User: The target is an acyl dehydratase from Solirubrobacterales.
Target sequence: MGARAPRAHRRPGGRVAVRGRRRPPRLLRRPRLSGVPVDPAVVGRALDTVTVTIEPGKLRELARAFGEDPDAWGAVAPPTALVLADHLRADGIIDAPLAIGMDVERLLHGEASWDLVRPVRAGDVLTGTTVVEALDTREGRRGGTMTRATFATTFTDPAGAVVAVQRHVFVETGA
Starting nanobody: QVQLVESGGGLVQPGRSLRLSCAASGYALRYFIMAWYRQAPGKQRELVASIFSDGSANYADSVKGRFTISRDNGKNTVYLQMNSLKPEDTAVYYCNVLFYDYWGQGTQVTVSS

Predicted starting complex, target first:
């Protein structure tokens, strides 16, 4: 998960495709109190909205990072290109679990998946809204509370049509 | 903001080895796709190695079998072990989180007879 959104060539800012947005430093976020379970009322709550442009240069960089031929993707991006949106958040793929107070010291990334309504294409401008889709909290007999959270990011085009849903599953292990 | 500091470069003879380090402050690197890049004089910066949060790694064809990227989460550090160095490996080496536009000074590697 990524460093802060780019700043060297922008005025202020930490937000992909949206000028001027700055994320607070992690020290300013209010962590969940130790021992308190994740609040189940967060299910369904929108956590953030980001806008990403699927740039050909970023697609080539991503292909190289996955060990693939950077020219093999052409104009149609694989669903995994949507990871661009994760890396543009201040805390990358763990930005959402941190927003609901999950403990980074006990956090595991369990799964990522993509449901496409249509292919993602180079040049697409997509707005991703992330919600907590599900929480499953289990009490361990000897290991405290285990929490599984599913975060869904729904990507829409400028007309508001859904293009894809990206899901990340995280597990916070027992204390 | 994440700060990444590269070190471990130097002047070495062909066939020798170097180990580069990338230390971070501000965030736990284990949750990011981390990469090493290099930029030779007059050339564009190129990605040479990447490591995913699950520890899997990928390499540019020019360095496969010679370079190894690794991560020590306890030290919040990413490494590049460079074996069998060749003159064409001469470059400034940078580490970064994939897709970040902020770059440190890098560390110079010079392979010369």
């Amino acid at each position: 998960m990524g460093a802060r959104a780019p700043r060297a060539h922008r005025r202020p800012g930490g937000r992909v495709a949206v000028r001027g947005r700055r994320r607070p430093p992690r020290l300013l976020r209010r962590p969940r109190l130790s021992g308190v379970p994740v609040d189940p009322a967060v299910v369904g709550r929108a956590l953030d909205t980001v806008t990403v442009t699927i740039e050909p240069g970023k697609l080539r960089e991503l292909a190289r990072a996955f060990g693939e031929d950077p020219d093999a993707w052409g104009a149609v991006a694989p669903p995994t290109a949507l990871v661009l949106a994760d890396h543009l958040r201040a805390d990358g793929i763990i930005d959402a679990p941190l927003a609901i107070g999950m403990d980074v010291e006990r956090l595991l990334h369990g799964e990522a998946s993509w449901d496409l309504v249509r292919p993602v294409r180079a040049g697409d401008v997509l707005t991703g809204t992330t919600v907590v889709e599900a929480l499953d909290t289990r009490e361990g007999r000897r290991g405290g509370t285990m929490t599984r959270a599913t975060f869904a990011t729904t990507f829409t085009d400028p007309a508001g049509a859904v293009v894809a849903v990206q899901r990340h599953v995280f597990v916070e292990t027992g204390a | 903001q994440v700060q990444l500091v590269e070190s471990g470069g130097g002047l070495v003879q062909p066939g020798r080895s170097l180990r580069l380090s990338c230390a971070a402050s501000g965030y736990a690197l284990r949750y990011f796709i981390m990469a090493w890049y290099r930029q030779a004089p007059g050339k564009q910066r190129e990605l040479v190695a990447s490591i995913f949060s699950d520890g899997s790694a990928n390499y540019a064809d020019s360095v496969k079998g010679r370079f190894t990227i690794s991560r020590d989460n306890g030290k919040n550090t990413v490494y590049l072990q460079m074996n069998s160095l060749k003159p064409e490996d001469t470059a400034v080496y940078y580490c970064n989180v994939l897709f970040y536009d902020y770059w440190g000074q890098g560390t110079q590697v010079t392979v010369s007879s």
Every structure and every verdict on binding here is computed; none has been measured. Counting straight along each chain, what does Y31F in CDR1 do?

Model: It is a better predicted binder than the starting design, so Y31F is carried forward. Y31 lies against the target's I94, and its side chain hydrogen-bonds to the backbone of L107. F31 gives up that bond but touches I94, L107, L108, H109 and F170, in a slightly moved pose. Probably a purely apolar ring suits these mostly greasy neighbours better.

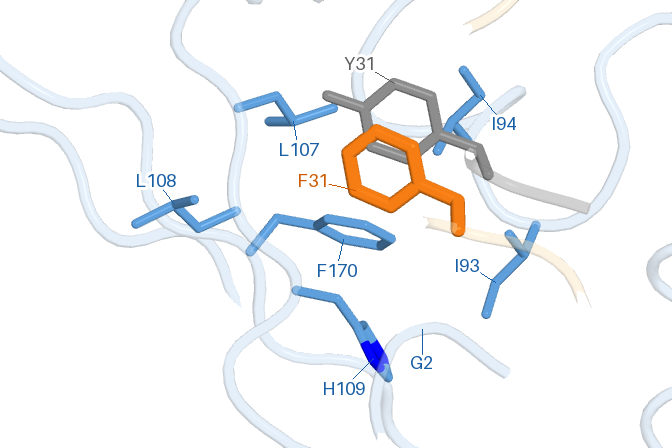
Y31F, with the new side chain in orange, the old one in gray, and target residues including I94, L107 and F170 in blue. Throughout, dashed lines are the polar contacts of just the one model drawn; a bond that most other predictions lack is treated as absent in the text.

User: From that parent, consider Y27K in CDR1, S50K in CDR2 and Y100S in CDR3 together.

Model: Computed binding goes down sharply, and the parent stays. There, Y27 rests on the target's D91, S50 hydrogen-bonds through its side chain to the backbone of A65, and Y100 lies against H87. The mutant has no reliable modelled pose, so its new contacts can't be read. Nor can the loss be assigned to one of the three replacements.

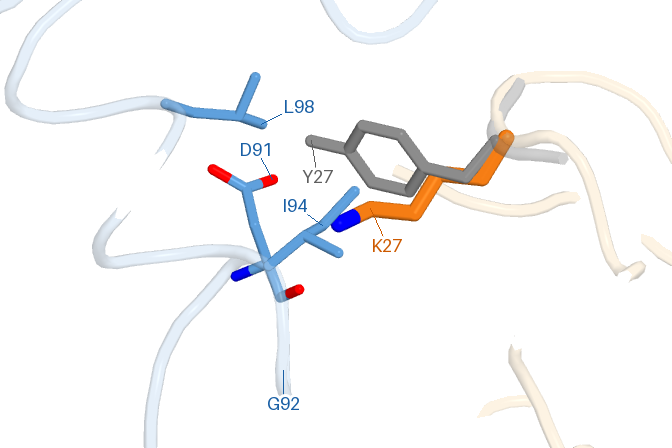
Y27K laid onto the earlier pose, near target residues D91, G92 and I94.

User: Now Y27R in CDR1, with F99V and Y100K in CDR3.

Model: The modelled interaction gets much stronger, and all three replacements are carried forward. R27 forms a salt bridge with the target's D91 and hydrogen-bonds to the backbone of A90. V99 keeps touching K58, E61, L62 and L84, and its own backbone now bonds to E61. K100 swaps the tyrosine's contact with H87 for a side-chain hydrogen bond to that residue's backbone. The pose shifts too, bringing I33 onto H87 and L98 onto L62. The new charge pairing at D91 plausibly helps, but the three can't be separated.

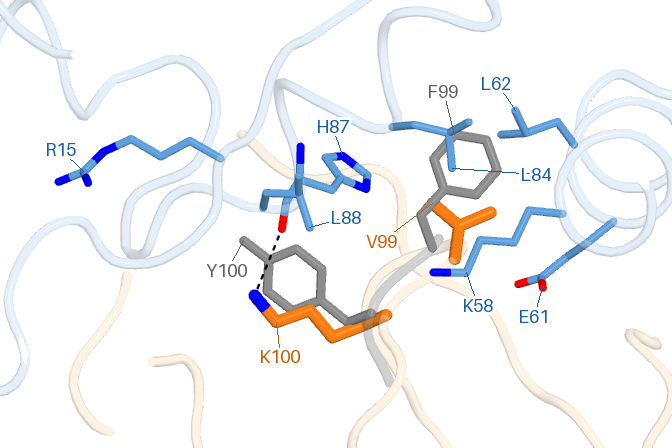
F99V and Y100K, with target residues K58, E61, L62, L84 and H87.

User: What about L98R alone, in CDR3?

Model: This mutant is expected to be a far weaker binder, so the parent stands. L98 sits among the target's E61, L62 and A65, while its backbone hydrogen-bonds to H87. With arginine, the model can't settle on a pose. A likely reason is that a long, charged side chain fits poorly where a compact, greasy one touched L62 and A65.

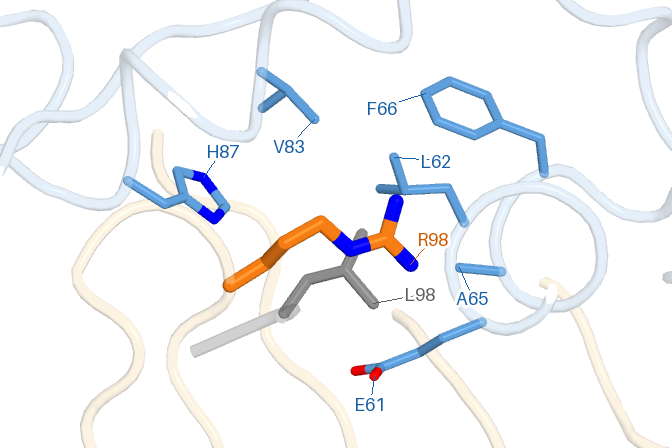
L98R laid onto the earlier pose, with target residues E61, L62, A65 and H87.

User: Next, R30Y and F31V in CDR1, plus N58L in CDR2.

Model: It is a much poorer predicted binder, and none of the three is kept. In the parent, the side chains of R30 and N58 hydrogen-bond to the target's backbone, at V104 and A65 respectively, and F31 covers I93, I94 and L107. Valine and leucine can't offer side-chain hydrogen bonds, and valine is smaller than phenylalanine. Still, with the docking uncertain, the blame stays shared.

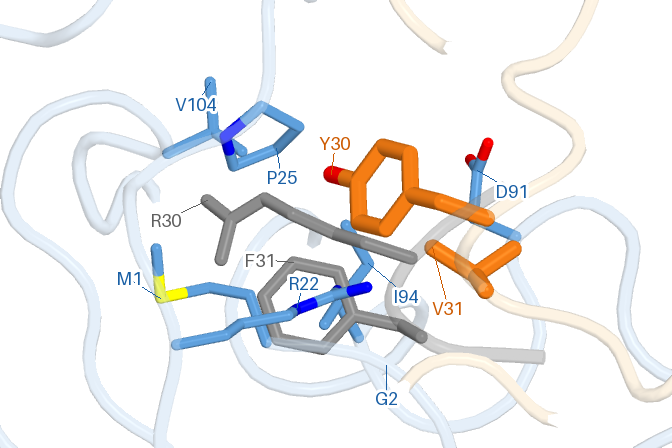
R30Y and F31V, with target residues including D91, I94 and V104.

User: And A28T in CDR1, N58D in CDR2 and K100Y in CDR3?

Model: Computed binding falls a long way, leaving the parent in place. A28 has no lasting contact, and T28 only grazes the target's I94 and V104. D58 still touches G67 but loses the bond to A65's backbone; Y100 merely brushes H87, without K100's bond to its backbone. The pose moves and R27 no longer rests against D91. Losing two hydrogen bonds may contribute, though the trial can't rank the replacements.

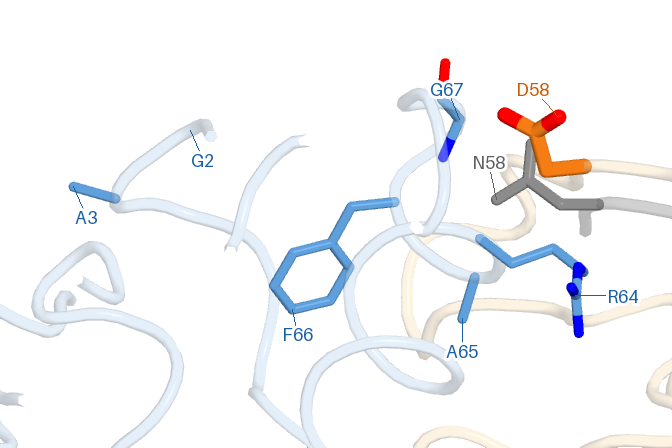
N58D, with target residues R64, A65, F66 and G67.

User: Suppose only S56T is made, in CDR2.

Model: The predicted strength is essentially unchanged, and the parent is retained. Neither S56 nor T56 keeps a steady contact with the target. That fits a position at the margin of the interface, where one extra methyl group matters little.

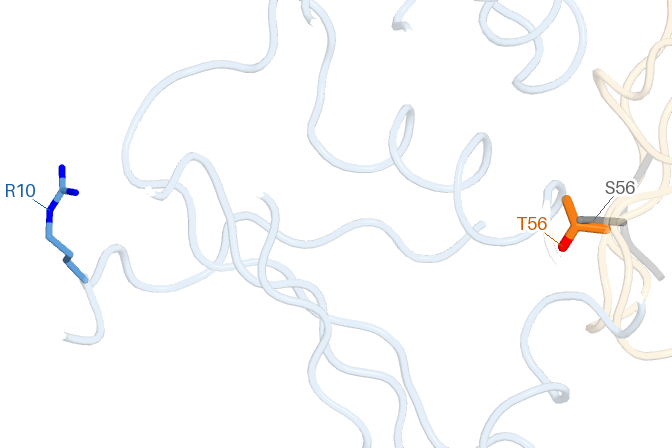
S56T, with target residue R10.

User: How about R27Y in CDR1 with L98K and K100Y in CDR3?

Model: The modelled interaction gets far weaker, so the parent remains. R27Y removes the positive charge that pairs with the target's D91, L98K puts a charge beside L62 and A65, and K100Y removes the side chain bonded to H87's backbone. Any of these could hurt, but no dependable pose emerges to show which does.

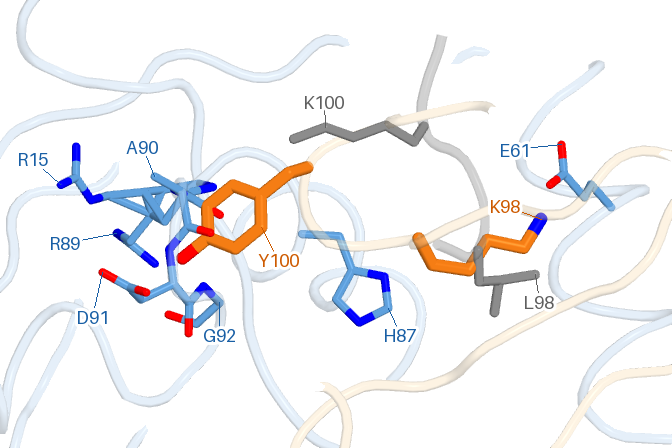
L98K and K100Y laid onto the earlier pose, with target residues E61, H87 and D91.

User: Then R27I in CDR1, S56E in CDR2 and L98N in CDR3.

Model: This is another much poorer predicted binder, and the parent is unchanged. Isoleucine can't form R27's salt bridge with the target's D91, and asparagine is more polar than the leucine that meets E61, L62 and A65. S56 had no steady contact to lose. The complex isn't placed confidently, so these remain joint suspects.

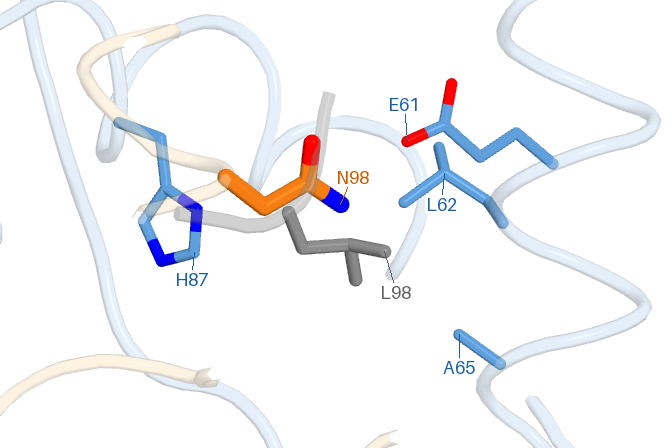
L98N laid onto the earlier pose, with target residues E61, L62, A65 and H87.

User: Try F31L in CDR1 with S50G and F52E in CDR2.

Model: Predicted binding drops heavily, and nothing is carried forward. The parent has F31 on the target's I93, I94 and L107, S50 bonded to A65's backbone, and F52 against A65 and F66. Glycine has no side chain to make that bond, and glutamate brings charge to an apolar contact. The mutant's own contacts are unresolved, and so is each replacement's share.

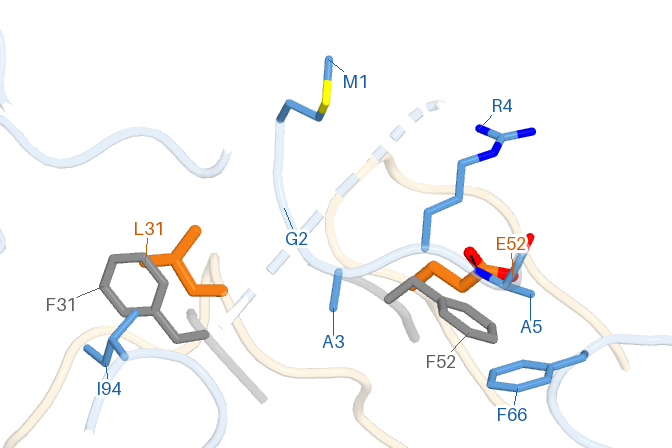
F31L and F52E, with target residues including F66 and I94.

User: What if F52Y is made by itself?

Model: It is expected to be a much weaker binder, so F52 stays. Y52 still meets the target's F66 but loses A65, and nearby L47 loses its contact with R64. The added hydroxyl is the only chemical change, which suggests that this spot tolerates extra size or polarity badly.

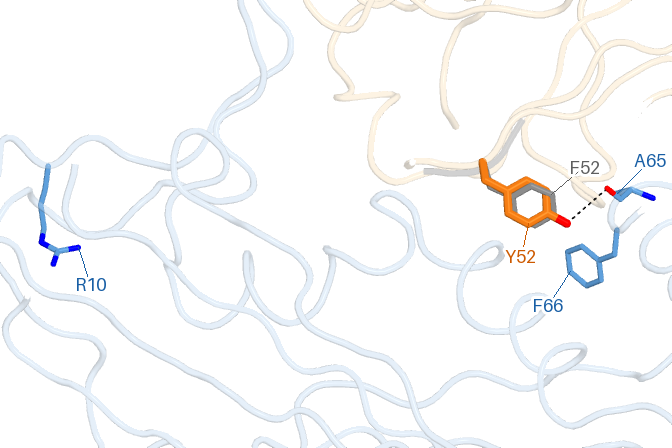
F52Y, with target residues R10, A65 and F66.

User: Combine F31Y in CDR1, F52Y in CDR2 and V99F in CDR3.

Model: Computed binding again goes down steeply, and the parent holds. F31Y and V99F restore residues from the starting design, while F52Y has already done badly alone. That makes F52Y a sufficient explanation, not proof that the other two are harmless. The parent's V99 touches the target's K58, E61, L62 and L84; where F99 would settle is unclear.

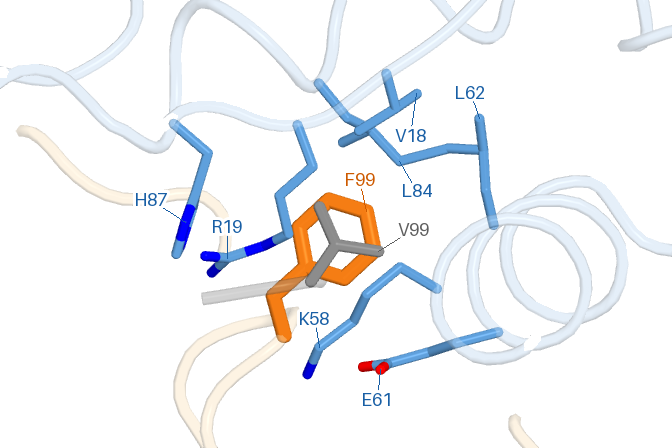
V99F, with target residues K58, E61, L62, L84 and H87.

User: And F31L in CDR1 with F52M and D54P in CDR2?

Model: The mutant is a far poorer predicted binder; the parent survives intact. Leucine and methionine are greasy but not aromatic, so two rings are lost, one near the target's I93, I94 and L107, the other near A65 and F66. D54 had no steady contact. Losing the flat rings may matter, but proline could also disturb the loop, and the pose is too uncertain to decide.

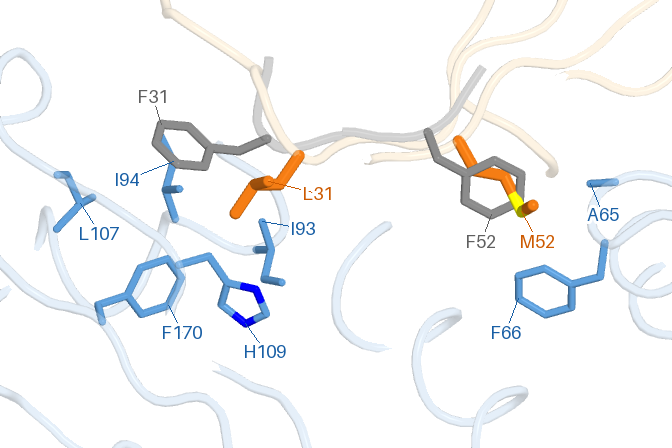
F31L and F52M, with target residues A65, F66, I94 and L107.

User: Consider G26K in CDR1, D54T in CDR2 and D101H in CDR3.

Model: The modelled interaction becomes much weaker, and all three are dropped. K26 gains a salt bridge with the target's D91, but R27 gives up its own there and pairs with E105 instead. F32 also leaves H87. H101 only skims K58, where D101 had a salt bridge, and position 54 stays without a steady contact. Trading D101's negative charge away is a plausible cost, though not an isolated one.

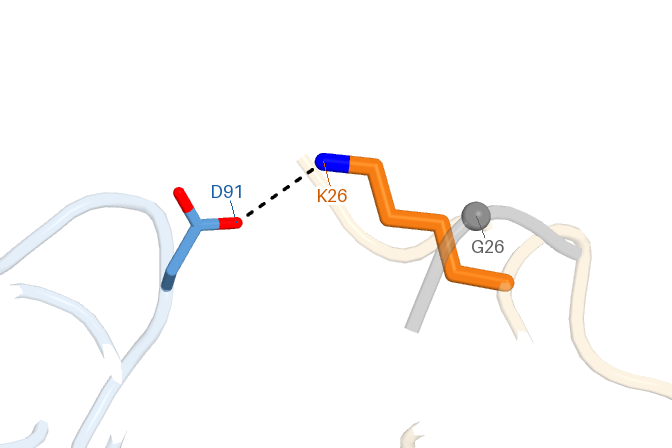
G26K, with target residue D91.

User: Now F32I and I33F in CDR1, plus N58G in CDR2.

Model: It is expected to bind far more weakly, so the parent is kept. F32 lies on the target's H87, D91 and G92; I33 touches H87 and hydrogen-bonds to it through its backbone; N58's side chain bonds to A65's backbone. Glycine can't replace that last bond. Beyond this, the contacts don't explain the result, because the mutant's pose is unreliable.

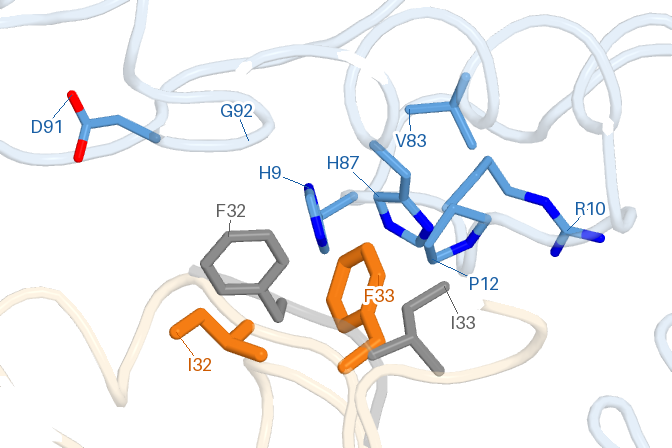
F32I and I33F, with target residues V83, H87, D91 and G92.

User: What does S50R do alone?

Model: Computed binding plunges, and S50 is retained. This small serine sits on the target's A65 and bonds to its backbone. Arginine is much longer and charged, so crowding is a reasonable inference, though the model gives no trustworthy pose to confirm it.

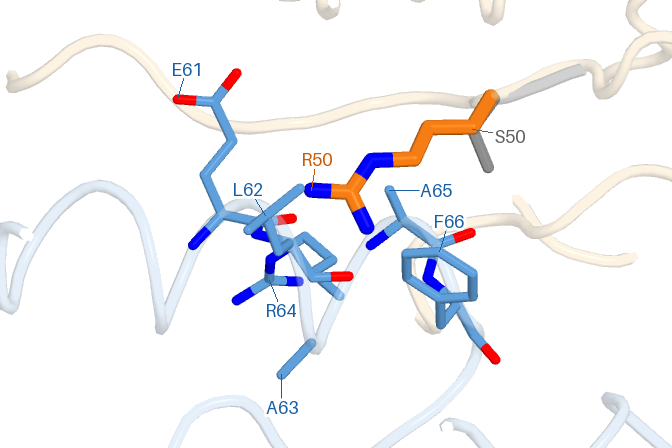
S50R laid onto the earlier pose, with target residues E61, R64, A65 and F66.

User: Take R30K and F32Y in CDR1 with S56M in CDR2.

Model: This is a much poorer predicted binder, and the parent stays. K30 loses R30's bond to the target's V104 backbone, keeping only faint contact with V104 and L107. Y32 loses H87 and lightly meets A90, D91 and G92. M56 finds no steady partner, while V99 gains H87 as the pose shifts. The weakened CDR1 contacts may explain the drop, but don't divide it between K30 and Y32.

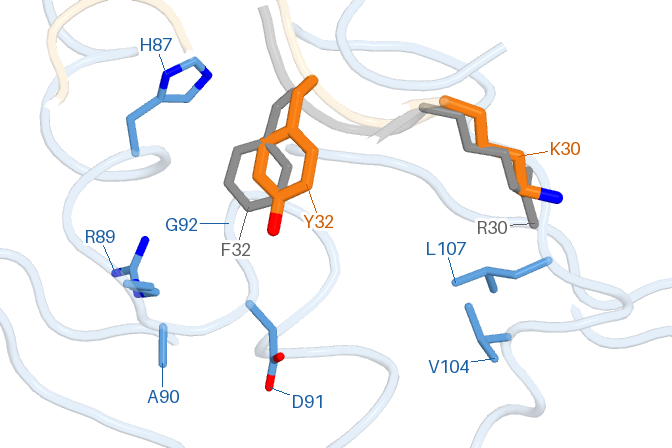
R30K and F32Y, with target residues H87, D91, G92, V104 and L107.

User: And D101F, alone in CDR3?

Model: The predicted interaction gets far weaker, so D101 stays. Its salt bridge with the target's K58 is impossible for phenylalanine, which has no charge. That loss is the likeliest reason, although the new arrangement isn't reliably modelled.

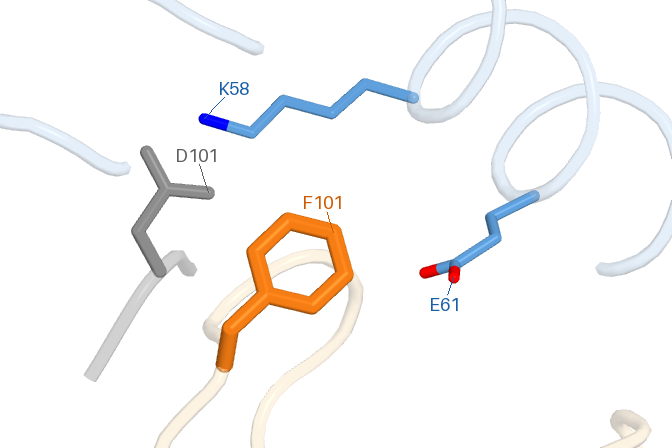
D101F, with target residues K58 and E61.

User: Which design is best overall, and what does this target want from a binder?

Model: The best is the parent carrying Y31F, Y27R, F99V and Y100K, a far better predicted binder than the starting design.
Final sequence: QVQLVESGGGLVQPGRSLRLSCAASGRALRFFIMAWYRQAPGKQRELVASIFSDGSANYADSVKGRFTISRDNGKNTVYLQMNSLKPEDTAVYYCNVLVKDYWGQGTQVTVSS

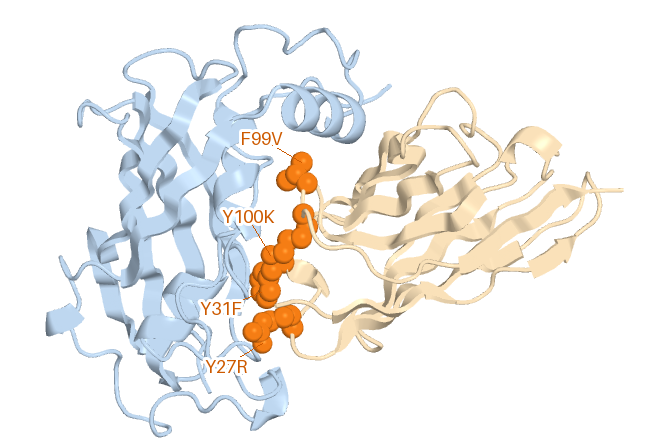
The whole final complex, with the target in pale blue, the binder in pale orange and the changed side chains as orange spheres.

The predictions favor a greasy core with charges at its edges. In CDR1, position 31 wants an apolar aromatic ring against the target's I93, I94 and L107: phenylalanine beats tyrosine in the starting design, while leucine and valine fail only in company. Arginine at 27 suits D91, but it arrives with V99 and K100, so their shares of the gain are unknown. R30, F32 and I33 are worth keeping, though their replacements were never tested alone.

In CDR2, keep position 50 small and able to hydrogen-bond to A65's backbone, and 52 a plain phenylalanine; S50R and F52Y each fail alone. N58 also bonds to that backbone, but its replacements always came in groups. Position 56 accepts threonine without a predicted gain.

In CDR3, position 98 needs a greasy side chain beside L62 and A65, and 101 a negative charge facing K58, as L98R and D101F each show alone. Avoid long charged side chains at 50 and 98, an added hydroxyl at 52, and loss of the acid at 101.